# Editing a minibinder against acylphosphatase

An arginine stands on a helix of bacterial acylphosphatase, with a tyrosine beside it and a glycine-rich loop just before it. This patch is the target site for a 92-residue minibinder.

The target sequence: MAIKKKTVKVSHRAHVFYAGRVQGVGFRYTAEKIALEIGLVGWVKNLPDNRVEIVCEGSAVQIQKFLEGIKTSFLGPYIKKVTCNWEKPIGQFKDFSVEFCC

The starting binder: SNIEVKQLPGKGVIGAFKLRLKKKGKRFRIDIKFKTDKGKLILSEKTMKKIAEEIILKAKKPEDISKIVKKVIEKEYPDYKIKDIDFFLEPQ

The two are predicted to dock like this:
Amino acid sequence: MAIKKKTVKVSHRAHVFYAGRVQGVGFRYTAEKIALEIGLVGWVKNLPDNRVEIVCEGSAVQIQKFLEGIKTSFLGPYIKKVTCNWEKPIGQFKDFSVEFCC
Amino acid sequence: SNIEVKQLPGKGVIGAFKLRLKKKGKRFRIDIKFKTDKGKLILSEKTMKKIAEEIILKAKKPEDISKIVKKVIEKEYPDYKIKDIDFFLEPQ
Repeated sequence: MAIKKKTVKVSHRAHVFYAGRVQGVGFRYTAEKIALEIGLVGWVKNLPDNRVEIVCEGSAVQIQKFLEGIKTSFLGPYIKKVTCNWEKPIGQFKDFSVEFCC
Repeated sequence: SNIEVKQLPGKGVIGAFKLRLKKKGKRFRIDIKFKTDKGKLILSEKTMKKIAEEIILKAKKPEDISKIVKKVIEKEYPDYKIKDIDFFLEPQ
């Protein structure tokens, strides 16, 4: 049986914003590691307004596990507010990546 | 034995390196990626070890890691400016 793309079943999309002391603390690379371990696809980036923005797609259970993983990591104390918006999935992501600004 | 460093392959203007270090009796892995203003920068082993030494001595918070990395690289390579730093910090 060939290896299938079963590690990612895109049924949900979350658009997440983290506010607080979240830039310059290793947030993006840590989020990438957690997302890849769970099997989510999407991206993470720093915003000019000092927030961190994540878009991720996968199952609802995977996304909730990701959000809990961030919260319970060393990043947790640096987060003052989390805004999570559930959106219609696109299904076009192939991996999870860190987006570096120009 | 307190400091191990490893140059990692970069990509474009993204340099990467890895530190394993011991601080206050605990071991840490720190994987660092950094972006320069002009091109891929390959750090010397001496520079990576200096970064690790300064992290051990001076870092009290995760944001100190980024500040130390930027400061040491720009001092040792004054023709480069560091535009962005990201890292993964894991206790061992």

Every structure and binding outcome here comes from prediction, with nothing measured in the lab. Each candidate is made from, and compared with, the best design so far, called the parent sequence.

## p.Arg29Lys

Binder Arg29, on the third strand, lies near the like-charged target Lys33. Should a lysine here bind worse?

No, predicted binding is about the same, and the parent sequence stays. Lys29 makes no lasting target contact, so easing this charge encounter seems to matter little.

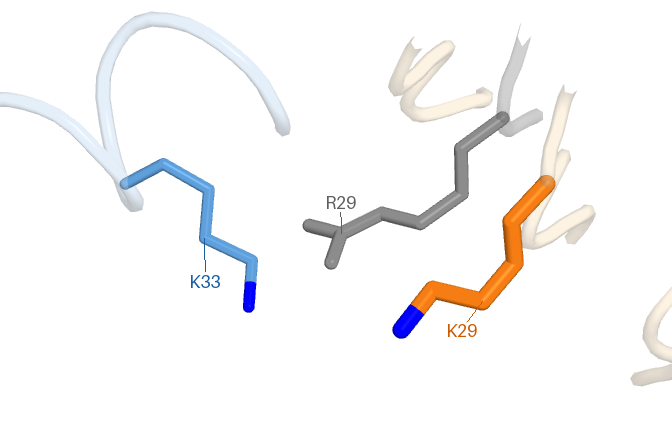
The p.Arg29Lys edit beside target Lys33, with the old side chain gray, the new one orange and the target blue. The close-ups each come from a single predicted structure, whose polar contacts are dashed; a bond that most other predictions lack is treated as absent in the text.

## p.Ser66Arg

Binder Ser66, on the second helix, hydrogen-bonds to the backbone of target Gly24. What does arginine do here?

It leaves predicted binding essentially unchanged and is not kept. Arg66 only grazes Gly24, while binder Asp86 gains a hydrogen bond to the backbone of target Arg28, perhaps offsetting the lost bond.

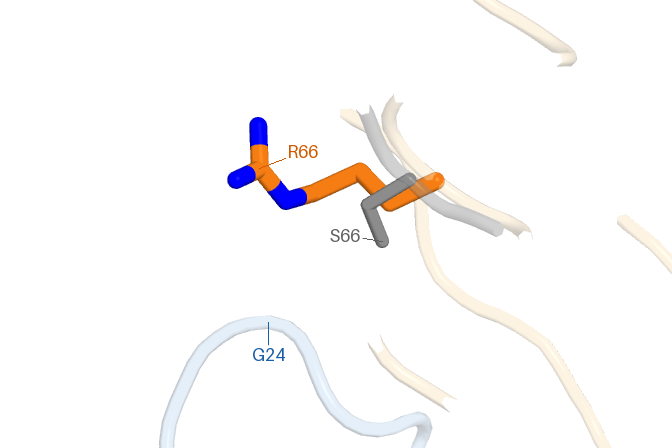
The p.Ser66Arg edit with target Gly24.

## p.Asp84Phe

Binder Asp84, on the fourth strand, forms a salt bridge with target Arg28 and rests against target Phe100. What follows from swapping in phenylalanine?

Predicted binding is reduced, and the edit is dropped. The candidate has no reliable modelled placement, plausibly because an uncharged ring cannot replace the salt bridge.

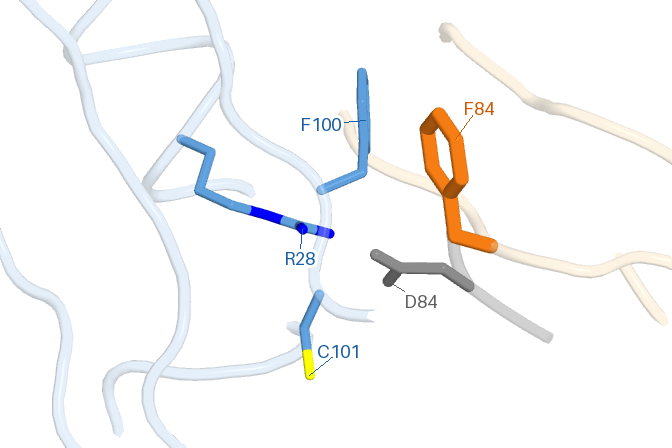
The p.Asp84Phe edit with target Arg28, Phe100 and Cys101.

## p.Arg27Lys/p.Phe88Leu

Binder Arg27, on the third strand, has no stable target contact, while fourth-strand Phe88 lies against target Tyr29, Thr30 and Lys33. Is changing them to lysine and leucine a gain, a loss or neutral?

It is a predicted gain, and this becomes the parent sequence. Lys27 stays out of contact, Leu88 keeps the ring's partners, and binder Glu90 gains a salt bridge with target Lys33. The smaller leucine may make room for that pairing, though neither edit is tested alone.

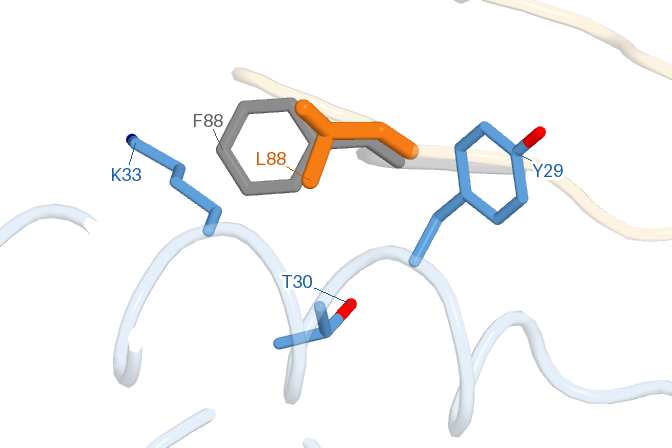
The p.Phe88Leu edit with target Tyr29, Thr30 and Lys33.

## p.Asp86His/p.Phe87Leu

On the fourth strand, binder Asp86 touches target Arg28, Tyr29 and Phe100, forming a salt bridge with the arginine and a hydrogen bond to the tyrosine's backbone. Binder Phe87 covers target Val25 and Gly26. Should histidine and leucine in their places bind worse?

Yes, the prediction is far worse, with no dependable arrangement of the complex. Losing the acid, the ring or both could be responsible.

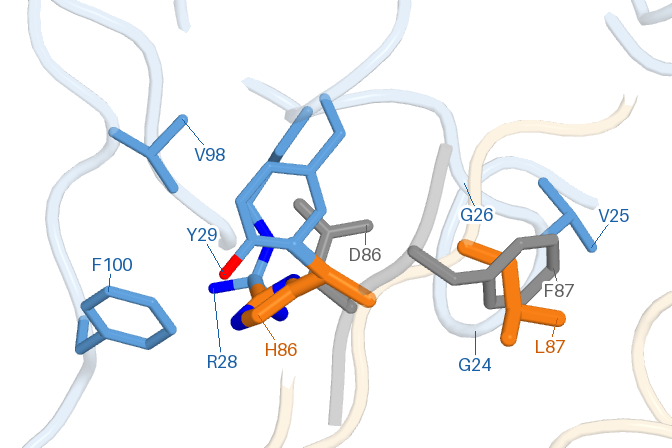
The p.Asp86His/p.Phe87Leu edits with target Val25, Gly26, Arg28, Tyr29 and Phe100.

## p.Asp84Val

What does it do to replace binder Asp84, the partner of target Arg28 and Phe100, with valine?

It severely impairs predicted binding and leaves the new contacts uncertain. Valine is close to aspartate in size, which suggests that the missing carboxylate matters more than bulk.

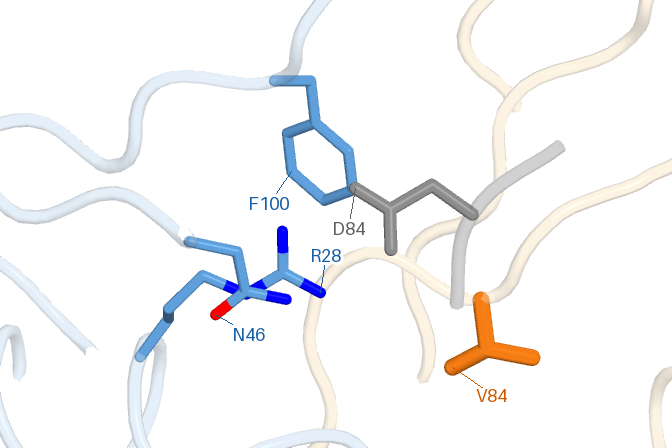
The p.Asp84Val edit, laid onto the parent sequence's pose, with target Arg28, Asn46 and Phe100.

## p.Asp86Phe/p.Phe87Tyr

Binder Asp86, which engages target Arg28, Tyr29 and Phe100, becomes phenylalanine. Binder Phe87, over target Val25 and Gly26, becomes tyrosine. What is the consequence?

Computed binding falls sharply, and no trustworthy pose emerges. Phenylalanine cannot supply the aspartate's polar bonds, which may be explanation enough, but tyrosine's added hydroxyl could also crowd the target loop.

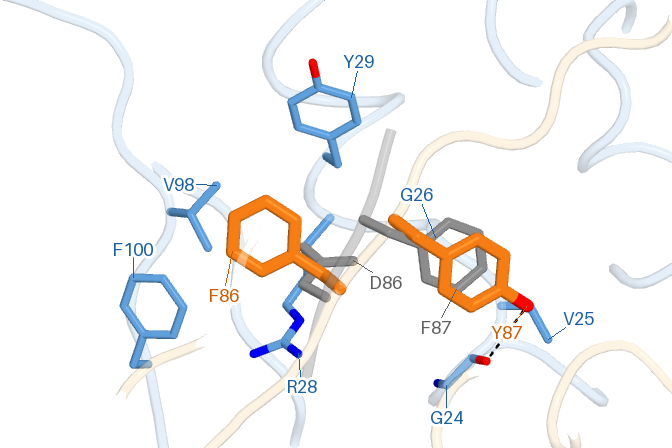
The p.Asp86Phe/p.Phe87Tyr edits with target Val25, Gly26, Arg28, Tyr29 and Phe100.

## p.Leu88Ile

Binder Leu88 nestles against target Tyr29, Thr30 and Lys33. Is its isomer, isoleucine, a gain, a loss or neutral?

It is a large predicted loss, and the binder cannot be placed with confidence. Since both phenylalanine and leucine are accommodated, the likely problem is shape: isoleucine branches closer to the backbone and may fit poorly against the target helix.

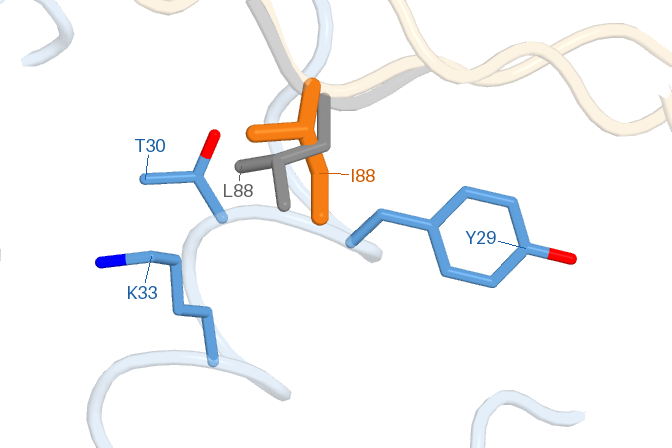
The p.Leu88Ile edit with target Tyr29, Thr30 and Lys33.

## p.Asp84Ala/p.Glu90Gln

Along the fourth strand, binder Asp84 pairs with target Arg28, and binder Glu90 with target Lys33. Should replacing them with alanine and glutamine weaken binding?

Yes, this candidate is expected to bind far worse, and its contacts are unresolved. Neither salt bridge can form. The earlier edits at position 84 suggest that losing the aspartate could suffice, leaving glutamine's share unknown.

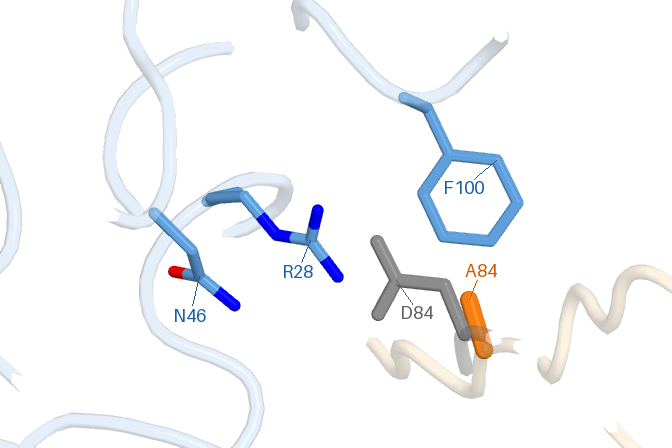
The p.Asp84Ala edit with target Arg28, Asn46 and Phe100.

## p.Asp86Lys

Binder Asp86 bonds with target Arg28 and the backbone of target Tyr29. What does reversing its charge with lysine do?

It greatly impairs modelled binding, leaving no convincing pose. This edit isolates position 86, where lysine probably repels Arg28 and cannot accept a backbone hydrogen bond as aspartate can.

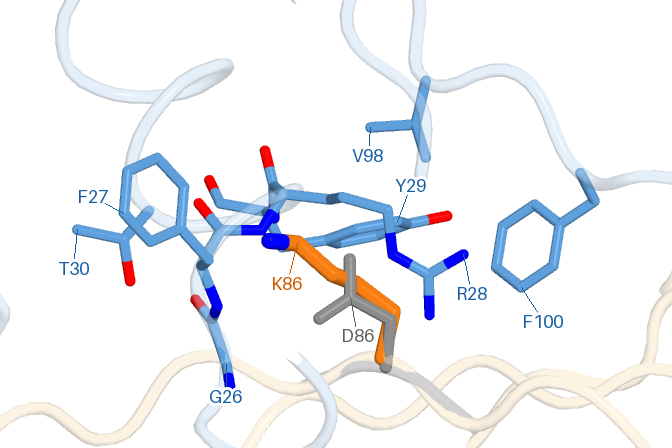
The p.Asp86Lys edit, laid onto the parent sequence's pose, with target Arg28, Tyr29 and Phe100.

## p.Glu63Gln/p.Phe87Arg

Binder Glu63, on the second helix, forms a salt bridge with target Arg21 and a hydrogen bond with target Tyr78. Binder Phe87 rests on target Val25 and Gly26. What follows when they become glutamine and arginine?

Predicted binding is much reduced, with no reliable view of the interface. Glutamine gives up a charge pair, and arginine brings charge to a nonpolar contact. Either could explain the drop.

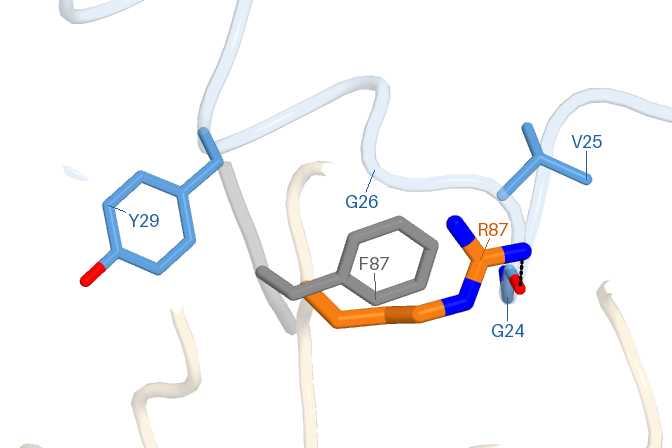
The p.Phe87Arg edit with target Gly24, Val25, Gly26 and Tyr29.

## p.Asp84Pro/p.Ile85Thr

Binder Asp84 holds target Arg28 by a salt bridge, and neighbouring Ile85 holds it by a backbone hydrogen bond. Are proline and threonine here a gain, a loss or neutral?

They are a heavy predicted loss, and the binder's placement is uncertain. Proline removes the acid and may distort the strand, while threonine's effect cannot be separated out.

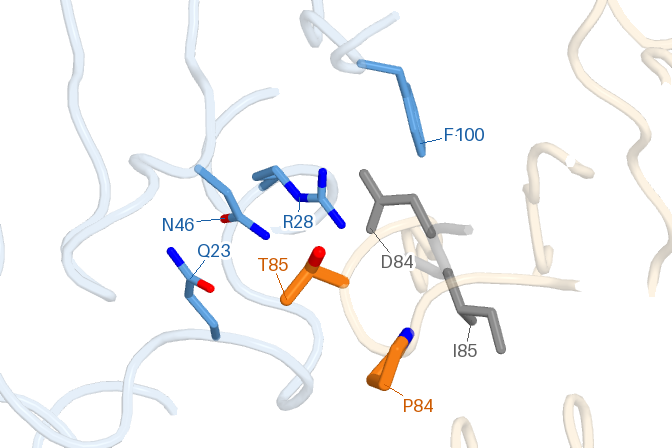
The p.Asp84Pro/p.Ile85Thr edits, laid onto the parent sequence's pose, with target Gln23, Arg28, Asn46 and Phe100.

## p.Val5Tyr/p.Lys33Arg

The parent sequence still carries only p.Arg27Lys/p.Phe88Leu. Its Val5, on the first strand, has no regular target contact, and its own Lys33, on the third, leans on target Tyr29. Should tyrosine and arginine at these positions bind worse?

No, they are predicted to bind far better, and both join the parent sequence. Binder Arg33 keeps target Tyr29, reaches Phe100 and forms a salt bridge with Glu32. Binder Glu63 now touches target Val25, and binder Asp84 hydrogen-bonds to the backbone of target Cys101. Arginine's flat, charged tip suits aromatic and acidic neighbours, making it a plausible cause. Tyr5 makes no lasting target contact, but could contribute indirectly.

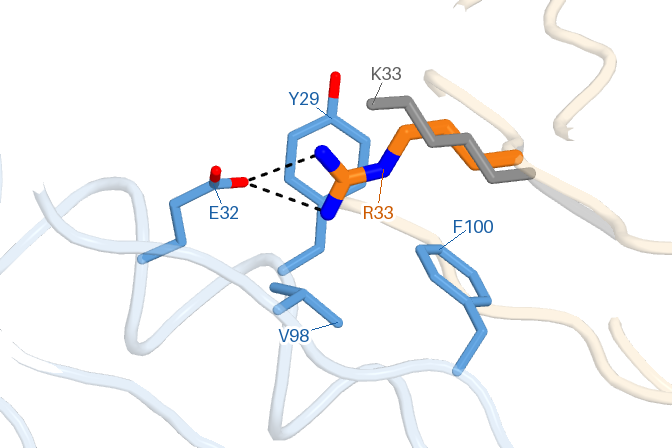
The p.Lys33Arg edit with target Tyr29, Glu32, Val98 and Phe100.

## p.Val13Asp

Binder Val13 sits in a loop, without a consistent target partner. What does aspartate do here?

It enhances predicted binding and is carried forward. Asp13 has no consistent partner either. Binder Glu63 shifts its packing from target Val25 to Tyr78, and binder Lys61 no longer lies near the like-charged target Arg21. The effect may be indirect, as the edited residue's own contacts do not explain it.

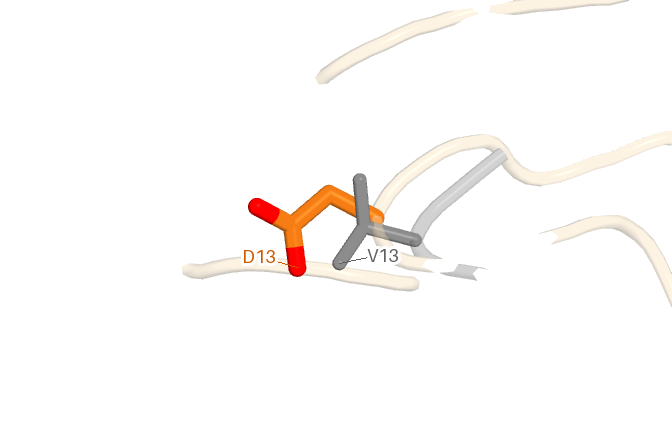
The p.Val13Asp edit, with no target residue near enough to draw.

## p.Asp84Pro/p.Ile85Glu

Binder Asp84 now contacts target Arg28, Phe100 and Cys101, while binder Ile85 keeps its backbone bond to Arg28. What is the consequence of proline and glutamate in their places?

Expected binding drops steeply, no credible pose is found, and the parent sequence stays. An acid next door apparently cannot make up for losing Asp84, at least alongside proline.

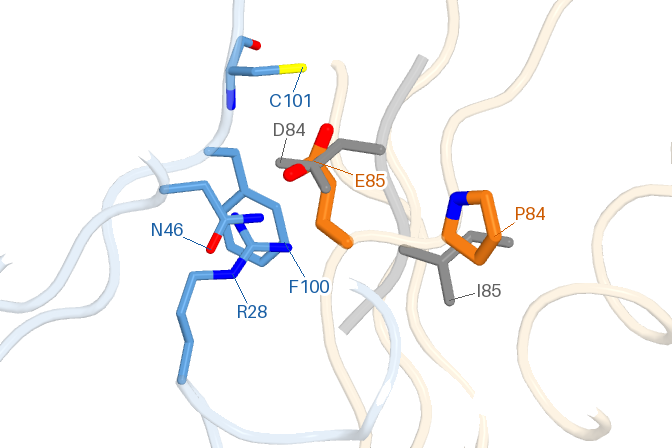
The p.Asp84Pro/p.Ile85Glu edits, laid onto the parent sequence's pose, with target Arg28, Asn46, Phe100 and Cys101.

## p.Glu90Tyr

Binder Glu90 lies along target Lys33 and forms a salt bridge with it. Is tyrosine a gain, a loss or neutral?

It is a predicted loss and is not kept. Tyr90 still touches the lysine but cannot pair with its charge, suggesting that the salt bridge is the valuable part of this contact.

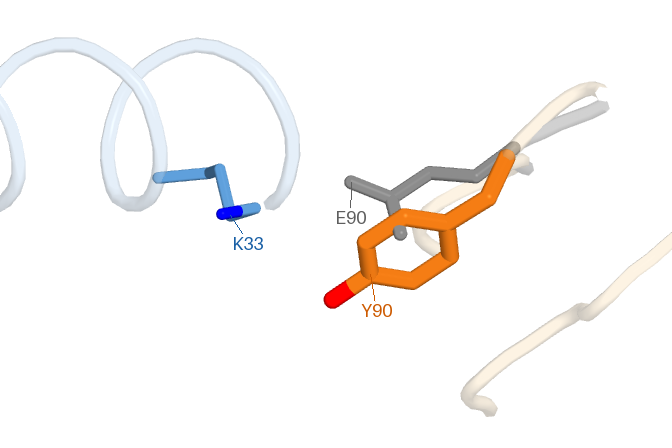
The p.Glu90Tyr edit with target Lys33.

## What this target wants from a binder

The best design carries p.Val5Tyr/p.Val13Asp/p.Arg27Lys/p.Lys33Arg/p.Phe88Leu. It is predicted to bind far better than the start, with a confidently modelled interface.

Its sequence: SNIEYKQLPGKGDIGAFKLRLKKKGKKFRIDIRFKTDKGKLILSEKTMKKIAEEIILKAKKPEDISKIVKKVIEKEYPDYKIKDIDFLLEPQ

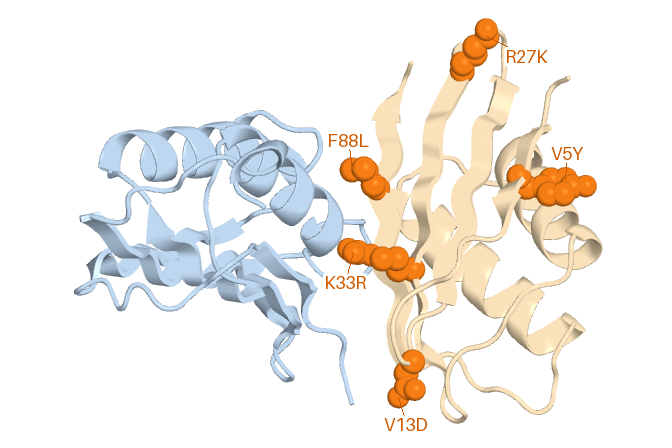
The whole final complex, with the target pale blue, the binder pale orange and side chains that differ from the start as orange spheres.

The predictions favor an interface built on the binder's fourth strand, with aspartates at 84 and 86 around target Arg28, leucine at 88 against the target helix, and glutamate at 90 paired with target Lys33. Binder Phe87 covers target Val25 and Gly26, and binder Glu63 pairs with target Arg21, though neither is edited alone.

Beside that strand, they favor arginine at binder position 33, facing target Tyr29, Glu32 and Phe100, in combination with tyrosine at binder position 5. Aspartate at binder position 13 also helps, for less clear reasons.

The changes to avoid are those that remove the acid at binder position 84 or 90, reverse the charge at 86, or put isoleucine at 88. In these models, the target prefers acids facing its positive residues, with closely fitted nonpolar side chains between them.